An arginine on a helix of the target, a HicA-family addiction module toxin, is where the two chains of this antibody Fv meet, with aromatic rings along its side chain and a carboxylate facing its charge. Nothing here is measured: structures and outcomes alike are computed predictions.

Target: MSPRLRRLSGREVVRALGSFGFVVISIRGSHARMRRVLPEGSEQNLTIPLHRELDVGTLAAIYRQASQFVPPEQLKPIFYHR

Starting design: VH: QVQLVQSGAEVKKPGASVKVSCKASGYTLNYLGFEWVRQAPRQGLEWMGEILIEDDKVRLNQKFKDRVTMTRDTSTSTVYMELSSLRSEDTAVYYCARANWMGMMDYWGQGTLVTVSS VL: DIVMTQTPLSLSVTPGQPASISCRSSQSLLGGFGITYLYWYLHKPGQPPQLLIYEASNRFSGVPDRFSGSGSGTDFTLKISRVEAEDVGVYYCMQSRSDYPTFGGGTKVEIK

The two are predicted to dock like this:
């Protein structure tokens, strides 16, 4: 059985990504721009829609984008049911 | 600075409808939608519903679902709540409020008294 | 629907003395990622409601530090360490954990 995406709000996604060091640096419209600065000074950016419930496609896209910066094994418990 | 200004007090007969307006000024980009909350005499606060600014999607308290319409006019930065088939128990002060993405209703209108009497 | 039960219904407090208000929810207000969907509002005479506390324990901007919120799960408390004249009004807890936000019945605080 394929793992199923959780039902998450933008607020919950922002809180979850905060645990990996991402910080909200601005909010524009219904989107939060989040940033993490690595020790060598490089910046990693994510844009998170702040809707009350994110649709499946949006969640999957956020997961894929965040996977560029956070190991998938750490992200999977946040975005998917066990 | 965000300011919400509501339409004036109304006196209605049972069975009529009322449409309360809420005009926003000083809009910020951090808000998700507008909430409507009422308080009947000697009663607590009661959430009626919300309209989201992104897509005008409406969520309503099931108690009012068949009698409430919420709309928005983006050109005038005004939201509306219309309550139909008024009863005497609908006598209340009706507030609009803006909620941010954390669910905080941090800006409220001044309230609109609606009195329903024969 | 999540039922929010406040006690007491009213408090009469000597100025400068503490006040404590209890709020109990019929279901846990703890959501994912440590978010507790519990808020406190104050409705002063002649004014619209104003936000005091969000996420059970965080003071909203401009709220004096004599106000503090605590609790978790289903049991929450708002404390006023030293009640002042401007604190008179009705205090409401509210939940937004479910699709239908609900308020507690209110606690009236007045000065004796």
């Amino acid at each position: 059985m394929s793992p199923r995406l959780r039902r998450l709000s933008g607020r919950e996604v922002v809180r979850a990504l905060g645990s990996f060091g991402f910080v909200v640096i601005s909010i524009r419209g219904s989107h939060a721009r989040m940033r993490r600065v690595l020790p060598e000074g490089s910046e990693q950016n994510l844009t998170i829609p702040l809707h009350r419930e994110l649709d499946v496609g949006t969640l999957a896209a956020i997961y894929r984008q965040a996977s560029q910066f956070v190991p998938p094994e750490q992200l999977k418990p946040i975005f998917y049911h066990r | 600075q965000v300011q919400l200004v509501q339409s004036g007090a109304e006196v209605k007969k049972p069975g009529a409808s009322v449409k309360v307006s809420c005009k926003a000024s000083g809009y910020t980009l951090n808000y998700l939608g507008f909430e409507w909350v009422r308080q009947a005499p000697r009663q607590g606060l009661e959430w009626m519903g919300e309209i989201l600014i992104e897509d005008d999607k409406v969520r309503l308290n099931q108690k009012f679902k068949d009698r409430v319409t919420m709309t928005r006019d983006t050109s005038t930065s005004t939201v509306y709540m219309e309550l139909s088939s008024l009863r005497s128990e609908d006598t209340a002060v009706y507030y609009c409020a803006r909620a941010n993405w954390m669910g905080m209703m941090d800006y409220w209108g001044q309230g609109t008294l609606v009195t329903v009497s024969s | 629907d999540i039922v929010m039960t406040q006690t007491p219904l009213s408090l009469s407090v000597t100025p400068g003395q503490p006040a404590s208000i209890s709020c109990r929810s019929s279901q846990s207000l703890l959501g994912g990622f440590g978010i507790t969907y519990l808020y406190w509002y104050l409705h002063k005479p002649g004014q619209p409601p104003q936000l005091l506390i969000y996420e059970a324990s965080n003071r909203f901007s401009g709220v004096p530090d004599r106000f503090s919120g605590s609790g978790s799960g289903t049991d929450f408390t708002l404390k006023i360490s030293r009640v002042e004249a401007e604190d008179v009004g009705v205090y409401y807890c509210m939940q937004s954990r479910s699709d239908y936000p609900t308020f507690g019945g209110g606690t009236k605080v007045e000065i004796k």

Numbering is sequential along each chain. Binder residues carry VH or VL, and all others belong to the target.

That arginine is Arg11, held by VH Trp101 and Met102 and by VL Ile35, Tyr37, Tyr39 and Glu55. CDR-L1 covers its helix, while VH reaches across Ile27 to the loop bearing Leu50, His51 and Arg52. Each candidate is built on the best design so far, called the reference, which is initially the starting design.

The binder is first changed by VH L32F + VH E50R + VL F33G, and what follows is a large predicted impairment. No reliable pose emerges, so only the old contacts can guide us. VH Leu32 rests on Leu50, VH Glu50 forms a salt bridge with Arg52, and VL Phe33 lies against Leu8, Glu12, Arg15, Ala16 and Ile78. Reversing the charge and deleting the ring are both plausible causes.

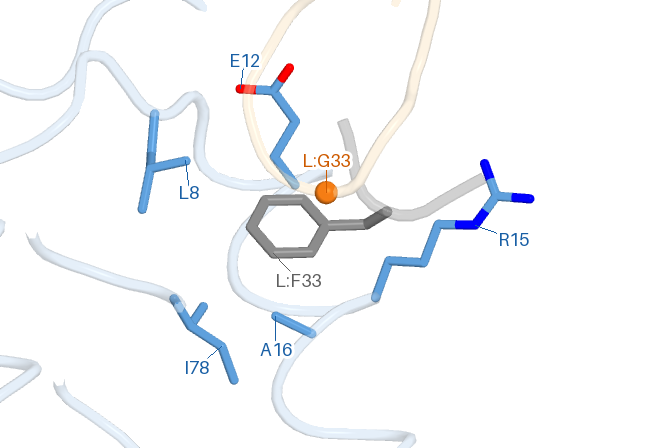
VL F33G is shown with the old residue in gray, the new in orange, and target Leu8, Glu12, Arg15, Ala16 and Ile78 in blue. Here and below, any dashes link polar atoms that lie close in one sampled model; the text counts only contacts that most of the models share.

The VH L29H candidate is modelled to bind about as tightly as the reference, and is not kept. This CDR-H1 leucine only grazes Gly29 and histidine finds no lasting partner, so little changes at the interface.

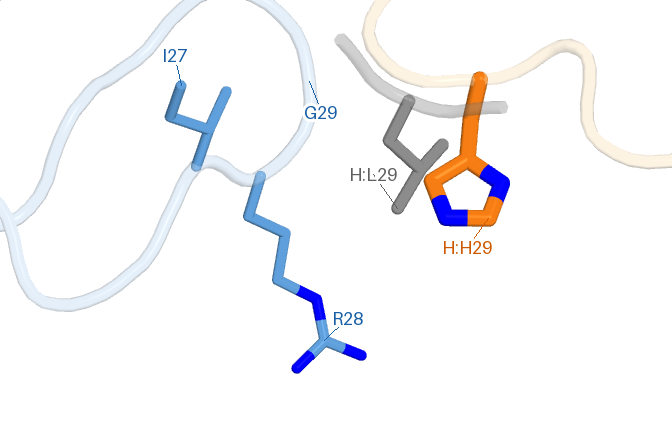
VH L29H is shown with target Ile27, Arg28 and Gly29.

Next assessed is VH L29F + VH N100T + VL P101Y, whose predicted binding is far weaker than the reference's. Neither VH Asn100 in CDR-H3 nor VL Pro101 in CDR-L3 holds the target steadily, and the candidate's placement is uncertain. Contacts do not explain the loss, though altered loop shape might.

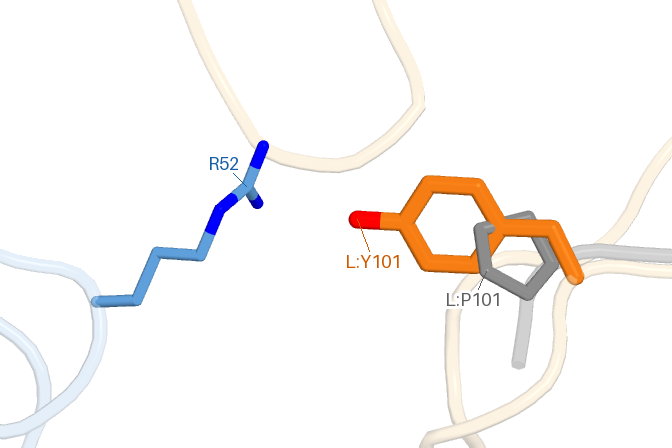
VL P101Y, laid onto the reference pose, is shown with target Arg52.

The computed effect of VH L29F + VH L52V on binding is a large reduction. The leucines' faint touches on Gly29 and Arg52, respectively, disappear. Meanwhile VH Tyr31 settles against Arg28 and Gly29, and VH Glu54 hydrogen-bonds to the Ser30 backbone. These new contacts may reflect a shifted fit that is poorer overall.

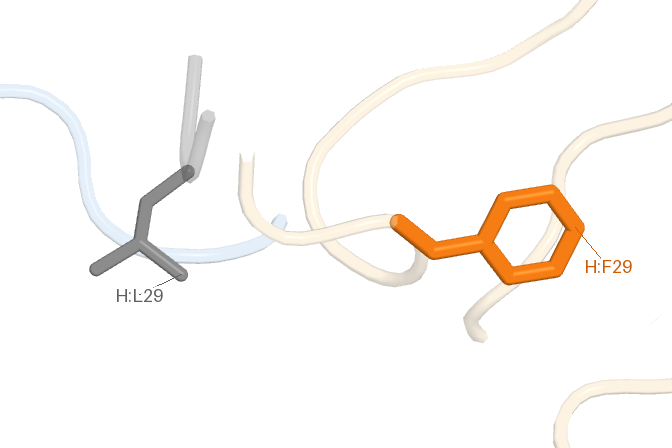
VH L29F is shown with the old binder laid onto the new pose and no target residue near enough to draw.

Given VH F34M + VH M102L + VL I35V, the candidate is expected to roughly equal the reference, which stays. VH position 34 has no steady contact either way. VH Leu102 keeps the backbone hydrogen bond to Arg11 and adds packing there, while VL Val35 covers Arg11, Glu12 and Arg15 as isoleucine does. VL Tyr37 gains hydrogen bonds to Ser9 and Glu12, without evident net benefit.

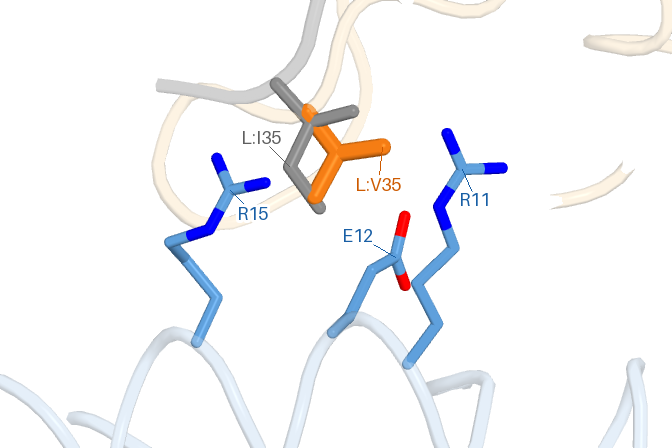
VL I35V is shown with target Arg11, Glu12 and Arg15.

VH L29D + VH E35I + VH M102Y makes a poorer predicted binder than the reference. VH Asp29 gains a backbone-to-backbone hydrogen bond with Gly29, and VH Tyr102 preserves the backbone bond to Arg11. However, isoleucine cannot replace the salt bridge from VH Glu35 to Arg52, a reasonable suspect that this combination does not isolate.

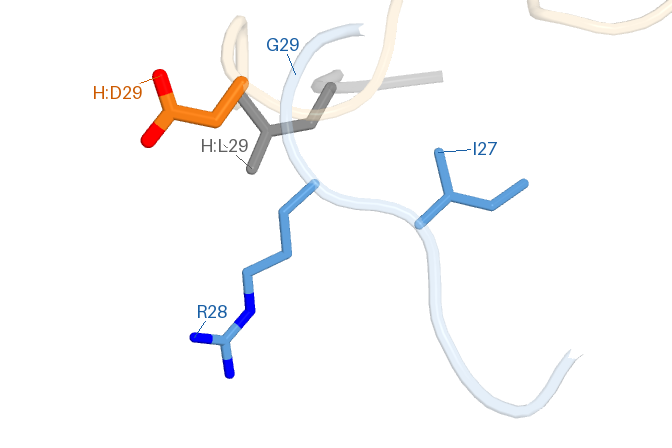
VH L29D is shown with target Ile27, Arg28 and Gly29.

The binder is changed by VH N30Q + VL Y37R + VL Y39S, and predicted binding is severely impaired. In the reference, VH Asn30 leans on Ile27, VL Tyr37 lies along Arg11, and VL Tyr39 hydrogen-bonds to it. The candidate has no dependable pose, but removing both rings and putting a positive charge beside Arg11 probably spoils that arginine's surroundings.

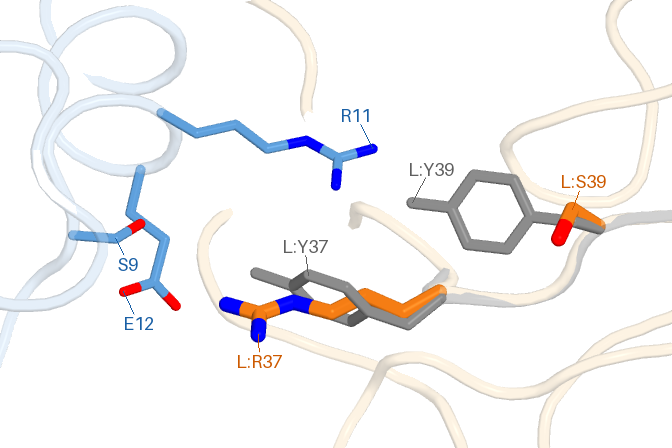
VL Y37R + VL Y39S, laid onto the reference pose, is shown with target Ser9, Arg11 and Glu12.

With VL Y39F alone, the complex is predicted to hold far less tightly than the reference, and its arrangement becomes uncertain. Phenylalanine keeps the ring and lacks only the hydroxyl that bonds to Arg11. So clean a swap suggests that this hydrogen bond helps anchor the interface.

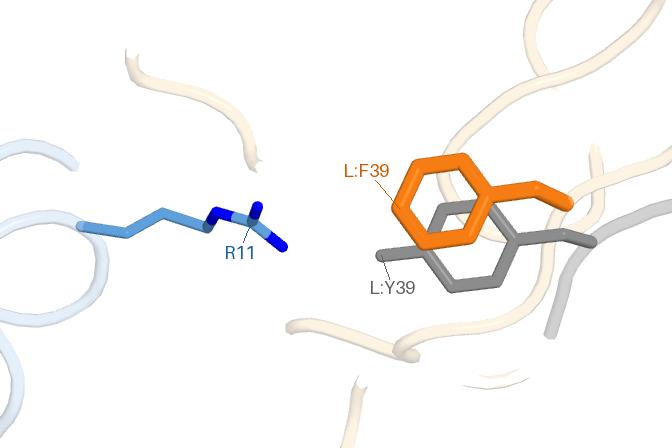
VL Y39F is shown with target Arg11.

For VH L29F + VL G34I + VL Y39H, computed binding is much weaker than the reference's, with no trustworthy pose. Histidine can hydrogen-bond, but may be too short to reach Arg11 as tyrosine does. Isoleucine may also crowd the spot where VL Gly34 brushes Arg15, and the VH swap could contribute.

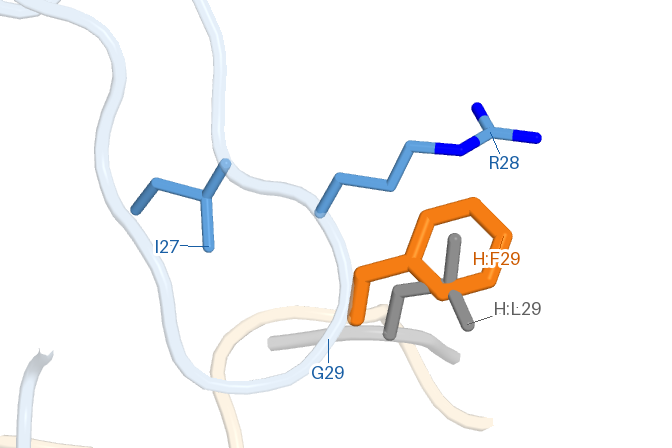
VH L29F, laid onto the reference pose, is shown with target Ile27, Arg28 and Gly29.

The predicted effect of VL G32A on binding is an improvement, and this candidate becomes the reference. Glycine hardly reaches Glu12, whereas alanine packs against it, and VL Tyr37 gains a hydrogen bond to the same glutamate. The added methyl probably fills a small gap and may steady CDR-L1.

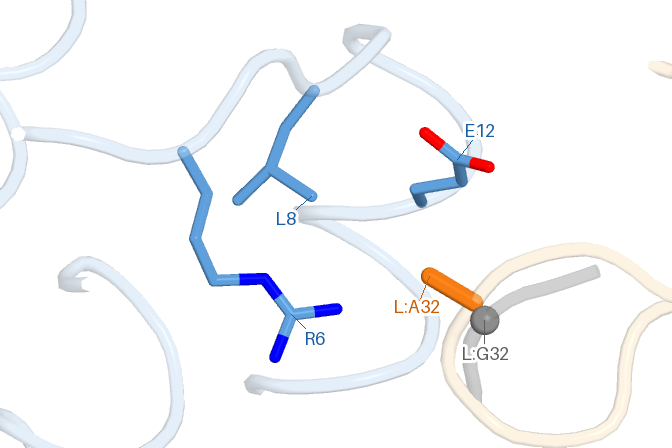
VL G32A is shown with target Arg6, Leu8 and Glu12.

Given VH E54D + VL I35V, the candidate is expected to surpass the reference, and both swaps carry forward. VH Glu54, initially against His51, contacts Ser30 in the reference. The shorter aspartate keeps that packing and hydrogen bond and adds a bond to the Ser30 backbone. VL Val35 retains its helix contacts, VL Phe33 reaches Arg6 and VL Tyr37 bonds to Ser9, although VH Glu50 loses its packing against Arg52. Valine's earlier appearance in a neutral combination points toward the aspartate without proving its role.

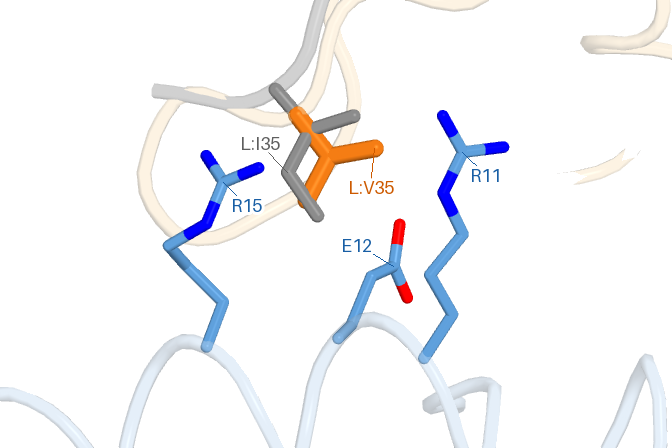
VL I35V is shown beside target Arg11, Glu12 and Arg15.

VH D55E + VH M102L + VL L29V gives a better predicted binder, and all three swaps enter the reference. In CDR-H2, VH Asp55 has no stable partner, but glutamate, one carbon longer, touches His51 and hydrogen-bonds to it. VH Leu102 again adds packing against Arg11, while VL position 29 has no steady contact before or after. Extra reach is an attractive explanation, though the credit cannot be divided.

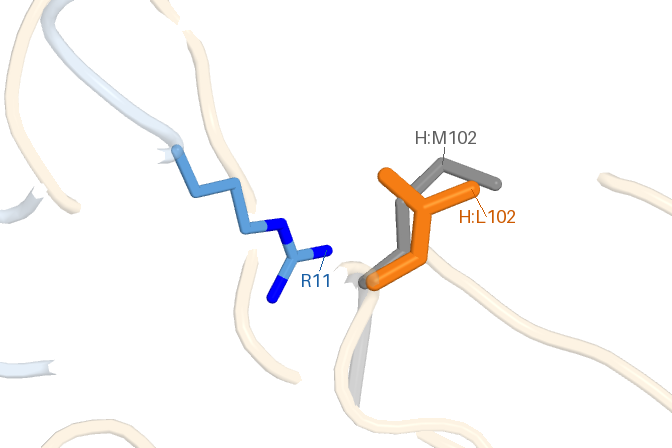
VH M102L is shown with target Arg11.

The binder is changed by VH D54L + VL F33Y, and predicted binding suffers. VH Leu54 still touches Ser30 but gives up aspartate's hydrogen bonds and its contact with Gly29. VL Tyr33 trades packing against Arg6 for a hydrogen bond, and also bonds to the Ile78 backbone. Either these gains fail to repay the loss at Ser30, or the hydroxyl carries its own cost.

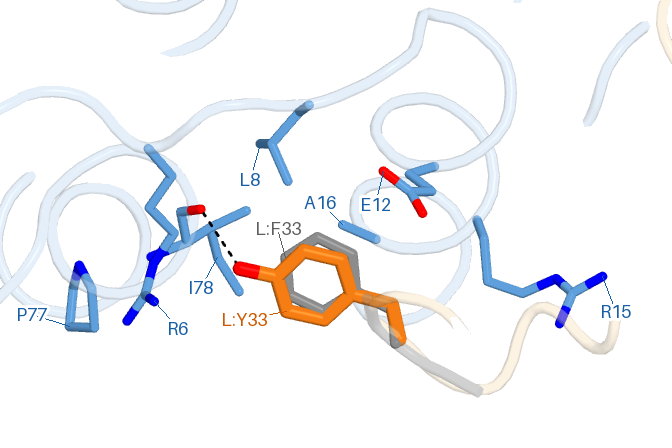
VL F33Y is shown with target Arg6, Leu8, Glu12, Arg15, Ala16, Pro77 and Ile78.

The VH L29F + VH N30T + VL R97F candidate is modelled to bind less tightly than the reference. VH Thr30 loses asparagine's hold on Ile27 and merely skims Gly29. VH Phe29 finds no partner, and VL Phe97, replacing an unengaged arginine, scarcely meets Arg52. Contacts appear elsewhere, including VH Tyr31 against Arg28, but VH Asp54 and VH Leu102 lose their packing against Ser30 and Arg11, suggesting a less snug fit.

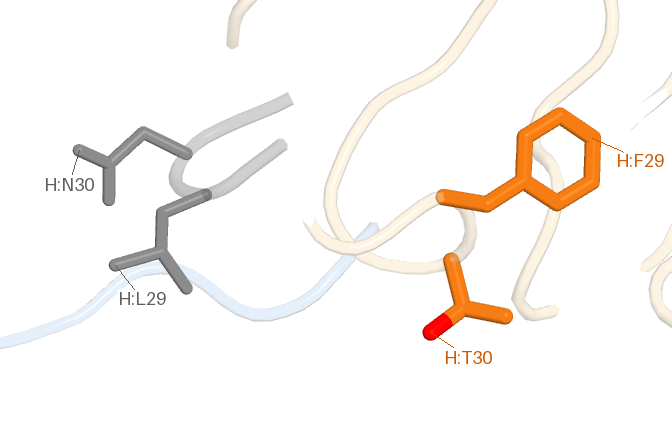
VH N30T + VH L29F is shown with the old binder laid onto the new pose and no target residue near enough to draw.

Assessed next is VL G31S, whose predicted binding is far weaker than the reference's. Serine turns a glancing contact with Glu12 into a hydrogen bond, but VL Ala32 stops packing against Glu12 and VL Phe33 loses Arg6. Glycine's small size or backbone freedom may be what lets these neighbours settle.

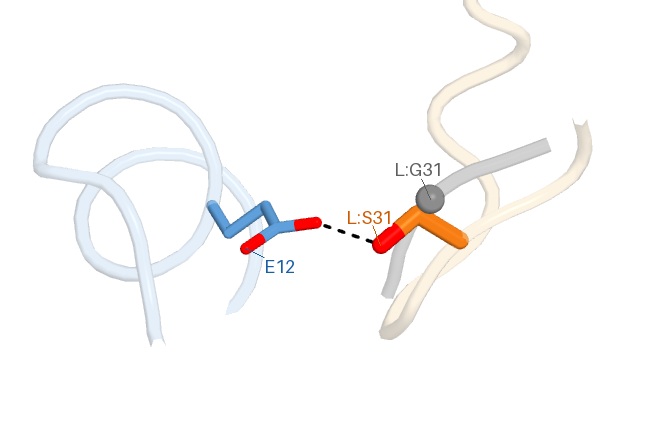
VL G31S is shown with target Glu12.

The best design overall carries VH E54D + D55E + M102L and VL L29V + G32A + I35V. It is predicted to bind far better than the start, with a confidently modelled interface.

Final design: VH: QVQLVQSGAEVKKPGASVKVSCKASGYTLNYLGFEWVRQAPRQGLEWMGEILIDEDKVRLNQKFKDRVTMTRDTSTSTVYMELSSLRSEDTAVYYCARANWLGMMDYWGQGTLVTVSS VL: DIVMTQTPLSLSVTPGQPASISCRSSQSVLGAFGVTYLYWYLHKPGQPPQLLIYEASNRFSGVPDRFSGSGSGTDFTLKISRVEAEDVGVYYCMQSRSDYPTFGGGTKVEIK

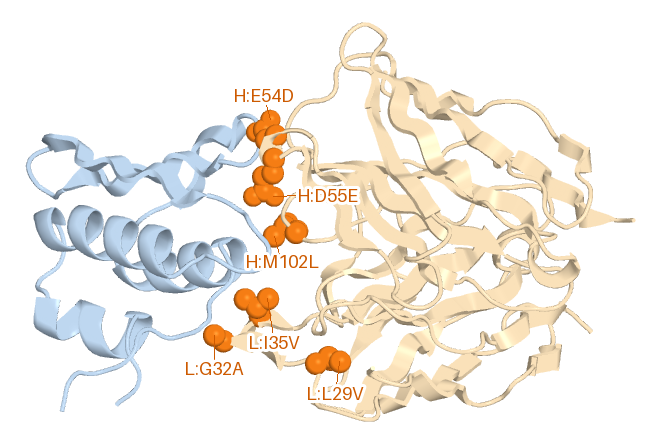
The final complex is shown with the target pale blue, the binder pale orange, and side chains that differ from the start as orange spheres.

The predictions favor a binder that encloses Arg11, using a tyrosine hydroxyl at VL 39, aromatic rings at VL 37 and VH 101, a backbone hydrogen bond from VH 102, and an acid at VL 55 that also pairs with Arg15. Along the helix they favor glycine at VL 31, alanine at VL 32, phenylalanine at VL 33 and a branched hydrophobic residue at VL 35. The target's loops appear to suit acids of the appropriate length: VH Asp54 for Ser30, VH Glu55 for His51 and VH Glu50 for Arg52, while VH Asn30 covers Ile27 on the strand.

The clearest things to avoid are losing the VL Tyr39 hydroxyl and putting serine at VL 31. Combined swaps also argue against removing the acids facing Arg52, adding positive charge beside the target's arginines, and phenylalanine at VH 29. A new hydrogen bond is no guarantee of better predicted binding, especially when neighbouring packing is lost.